Reading a minibinder's interface with YbeY, substitution by substitution

The starting design was a 73-residue minibinder of three helices and a tail, set against the endoribonuclease YbeY from Synechococcus sp. Its first helix lay across the target's strands, and its tail paired with one of them. Every statement about binding here is a prediction drawn from a modeled interface, with neither structures nor outcomes measured.

Target sequence: MELDLSLDASGVEIPEPLNGSLFAHDSWVPVLQQWIELVRSNPDLSCPSVVRQAPEVSLGLHFTNDAGIAELNSQWRQKSGPTDVLSFAALDDTPDWLEGEAVELGDIIVSVDTAQRQAQNHNHSLGYELHWLISHGLLHLLGWDHPDERRLSGMLALQERLLDSTGNVLPKGQRPVEIE

Starting binder sequence: SSAERIEKAMQKRVVRYAEQALEKQKDPEVRSYLNRLIELFEEGKDKEFQEVFFEYMRKFGGEGGSSYTPYAR

On the binder's first helix, I6 and M10 supplied nonpolar packing, while R13 reached the target's acidic E104 and D107. The third helix met target W76 and W97, and binder Y71 joined the tail's backbone to that of target S87. Each design was made from and compared with the reference, the best design up to that point.

M10E was strongly disfavored by the calculation. The methionine had rested against target F88 and D107, and with glutamate the binder could not be placed reliably. A negative charge beside an aromatic ring and an aspartate probably suited neither neighbor.

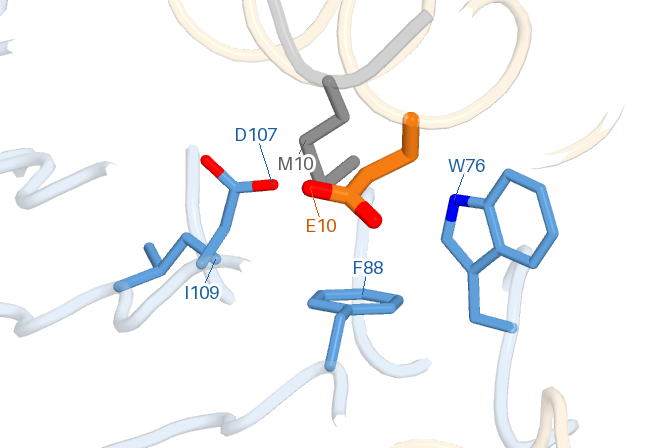
M10E near target W76, F88, D107 and I109, with the old side chain gray, the new one orange and target residues blue. Only one of the repeated predictions is pictured each time, with dashes for its possible hydrogen bonds; the description keeps to bonds found in a majority of the models.

R13M made the binder less likely to bind, by the model. The arginine had formed salt bridges with target E104 and D107 and hydrogen bonds to the backbone of S58, L59 and G106. Methionine, which can do neither, settled against target A90, and the binder shifted.

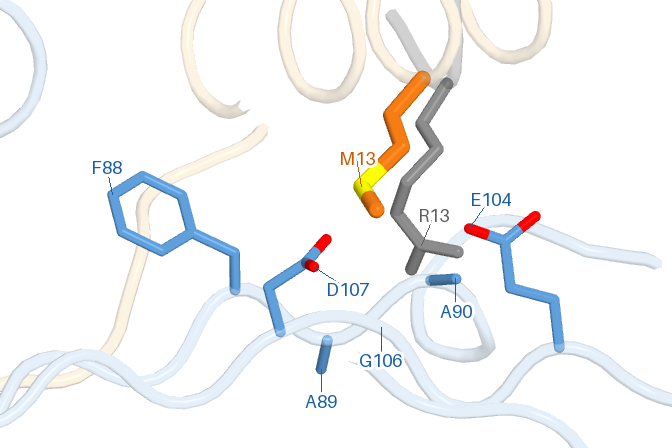
R13M near target A90, E104, G106 and D107, with the old binder overlaid on the new pose.

S2H + R16Y gave a predicted loss. Binder S2 had hydrogen-bonded to target T64, while binder R16 had a salt bridge to target D4 and a hydrogen bond to S58. No dependable pose emerged, and either substitution, or both, could have been responsible.

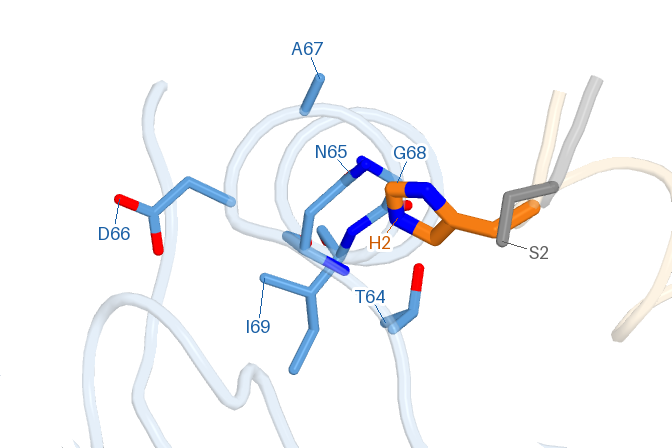
S2H near target T64, N65 and G68, with the variant overlaid on the earlier pose.

For I6N + Y71R, the predicted loss was large. Binder I6 had nestled among target H62, T64, L72 and I109, and binder Y71 had lain against target S87, A89, D92, H140 and D145. The model found no convincing placement for this design. Polar or charged replacements may have spoiled the packing at either site, but their effects were not separated.

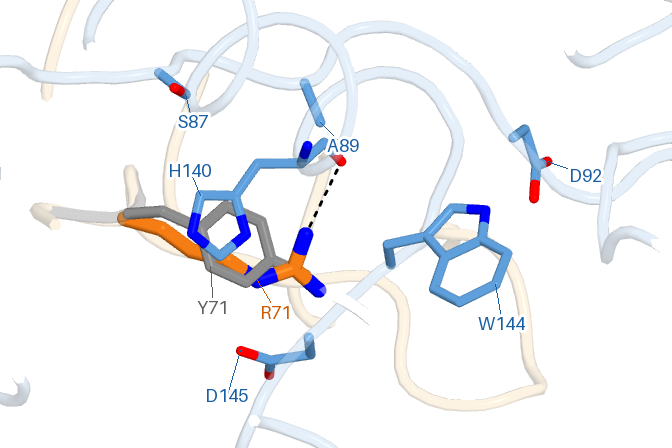
Y71R among target S87, A89, D92, H140 and D145.

Y56N was favored by the calculation and became the reference. The tyrosine had leaned on target P95 and W97 and hydrogen-bonded to the latter, whereas asparagine only grazed target D92 and W97. Elsewhere, binder E7 gained a hydrogen bond to target W76 and binder Y68 one to the backbone of target A89, though some packing was lost. Removing the bulky ring may have let the binder settle better overall.

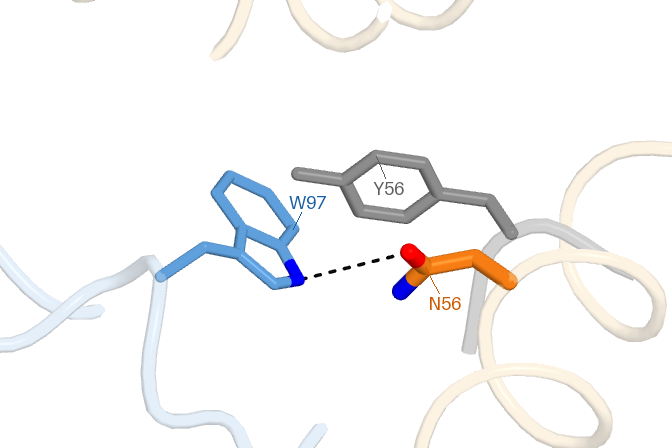
Y56N beside target W97, with the old binder overlaid on the new pose.

G61S left predicted binding about level and was not kept. The glycine, in a binder loop, had made a backbone hydrogen bond to target D92, while serine merely brushed target D93. New hydrogen bonds from the tail, including one between binder Y71 and target D92, may have offset the change.

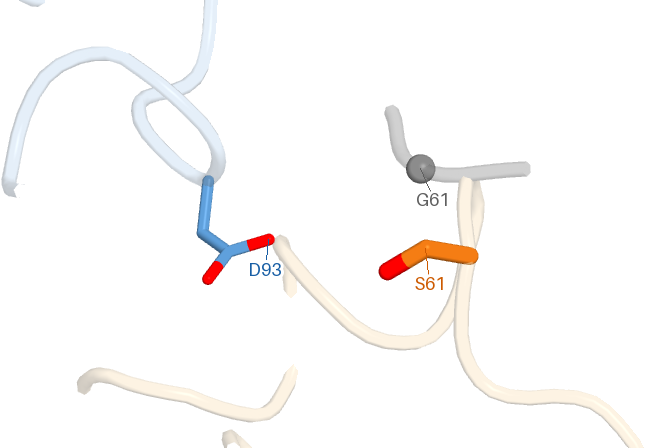
G61S beside target D93, with the old binder overlaid on the new pose.

With R13F, the model judged the binder far less likely to bind. Arginine had still held target E104 and D107 in the reference, and the variant had no trustworthy pose. Like methionine, phenylalanine offered nonpolar bulk where the target appeared to need positive charge and hydrogen-bond donors.

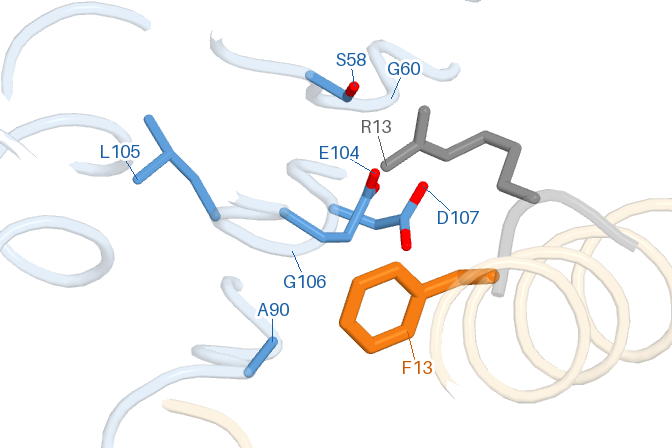
R13F among target S58, A90, E104, G106 and D107.

The calculation disfavored E7H. Glutamate had hydrogen-bonded to target Q75 and W76. Histidine kept the bond to Q75 but only packed against W76, and binder Y68 lost its bond to the backbone of target A89. A carboxylate was plausibly the better partner for the tryptophan's ring NH, and contacts gained elsewhere did not make up the difference.

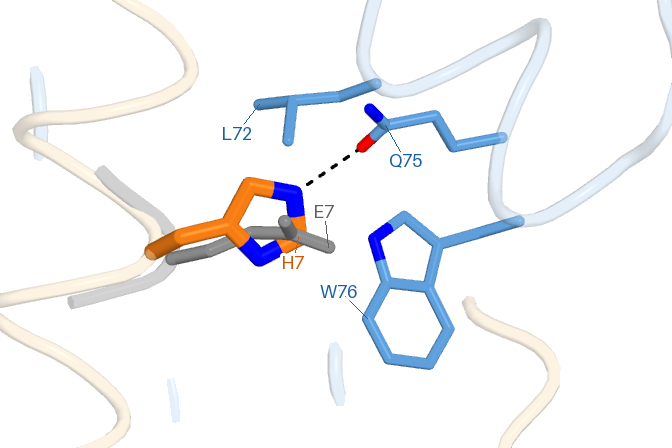
E7H beside target L72, Q75 and W76.

Y17I + Q50R brought a predicted gain, and both were carried forward with Y56N. Isoleucine kept the tyrosine's contact with target E104 but not with A102. The longer arginine lay along target Q75 as well as W76, which glutamine had already touched. Binder M10 also reached target W76, while binder E7 gave up its bond to target Q75. Fuller packing around W76 may have helped, but neither substitution was tested alone.

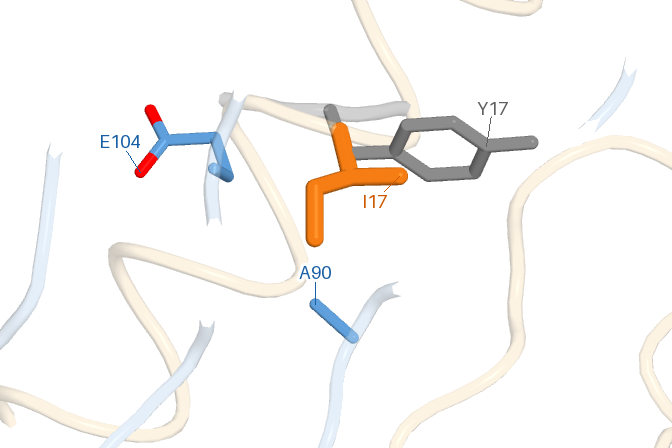
Y17I near target A90 and E104, with the old binder overlaid on the new pose.

The F53L design was more likely to bind, by the model, and took over as the reference. Both side chains packed against target W76 from the third helix. Nearby, binder R50 gained a hydrogen bond to the backbone of target Q75, while binder Y68 lost packing against target D107. The smaller leucine perhaps let this helix fit more comfortably while keeping a nonpolar surface on the tryptophan.

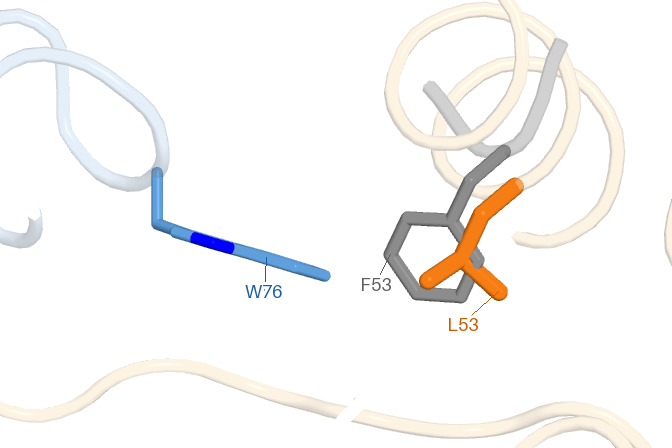
F53L beside target W76.

A21V produced a predicted loss. Alanine had touched target W97, and valine reached P95 too. However, binder T69 lost its backbone pairing with target A89, and binder S67 its hydrogen bond to the backbone of target D92. These distant losses may have outweighed the extra local packing.

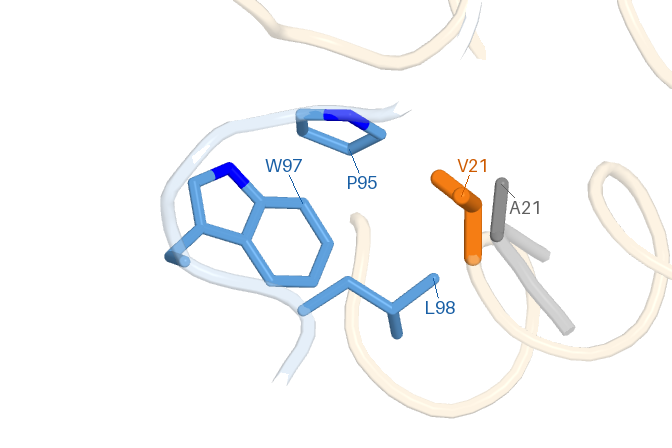
A21V near target P95, W97 and L98.

R13M, tried again on the current reference, was heavily disfavored by the calculation. Methionine lay against target A90, E104 and G106 but lacked the arginine's salt bridges and hydrogen bonds. Target W76 also lost its hydrogen bond from binder E7 and its packing with binder M10. Once more, filling the space seemed a poor substitute for matching the charge.

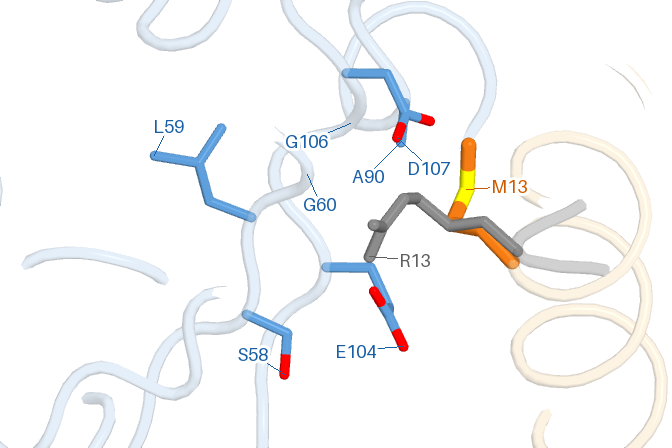
R13M among target S58, A90, E104, G106 and D107.

S66L yielded a predicted gain and joined the reference. Neither serine nor leucine made lasting contact with the target from this loop position, and binder R73 lost backbone hydrogen bonds to target H136 and H140. The contacts did not explain the result.

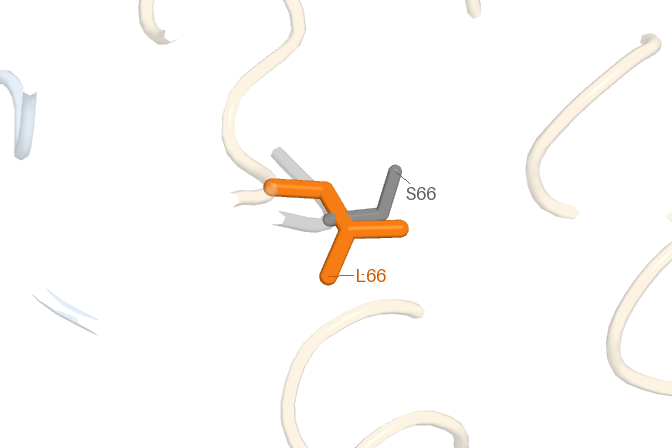
S66L, with no target residue near enough to be drawn.

A21I made little difference to predicted binding, so the reference stood. Isoleucine rested on target W97 as alanine had, and binder E23 came close to the like-charged target E101. Since isoleucine is larger than valine, size alone was unlikely to explain the earlier loss at this position.

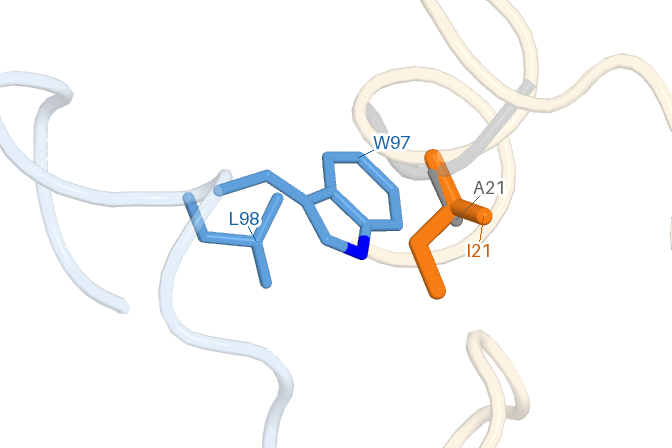
A21I near target W97 and L98.

A21T was neither favored nor disfavored by the calculation, and alanine stayed. Threonine made no consistent contact with the target, which suggested that touching target W97 from this position contributed little.

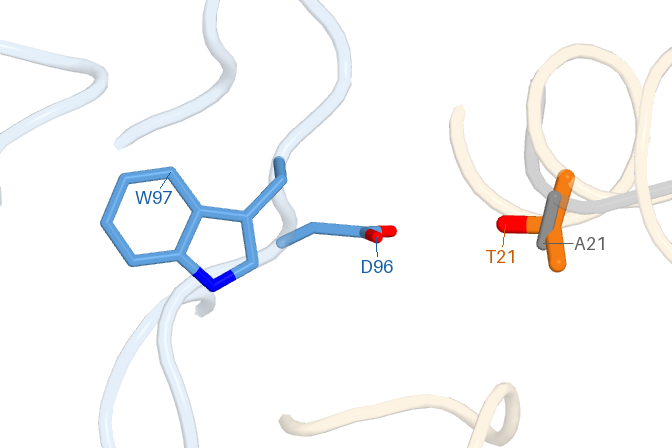
A21T near target D96 and W97.

The best design overall carried Y17I + Q50R + F53L + Y56N + S66L. By the model, it was far more likely to bind than the starting design, and its interface was predicted with confidence.

Final binder sequence: SSAERIEKAMQKRVVRIAEQALEKQKDPEVRSYLNRLIELFEEGKDKEFREVLFENMRKFGGEGGLSYTPYAR

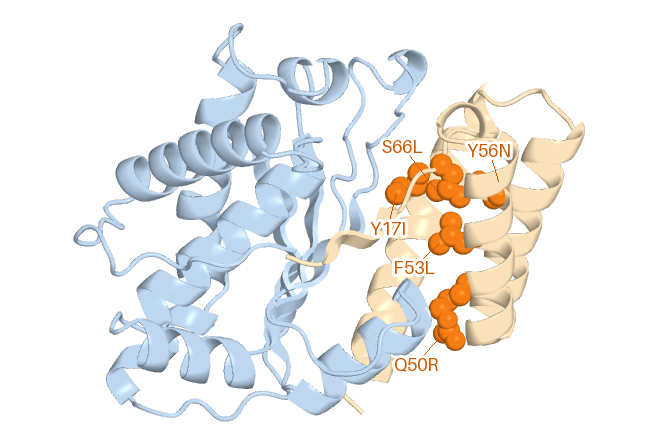
The whole final complex, with the target pale blue, the binder pale orange and the side chains that differ from the start as orange spheres.

The predictions favored a binder anchored by arginine at position 13, facing target E104 and D107 and the neighboring backbone. They preferred nonpolar methionine to an acid at binder position 10, and glutamate to histidine at position 7, where it hydrogen-bonded to target W76. Binder R50, L53, F54 and Y68 completed the packing around that tryptophan. Nonpolar I6, aromatic Y71, small polar S2 and basic R16 also looked worth keeping on the binder, although they were changed only in pairs, as did the tail's backbone pairing with target S87 and A89.

At the edges of the interface, the calculation preferred asparagine to tyrosine at binder position 56 and, for unclear reasons, leucine to serine at 66, while nothing tried at 21 improved on alanine. The clearest things to avoid were a nonpolar side chain at 13, a negative charge at 10, and polar or charged replacements at 6 and 71 together.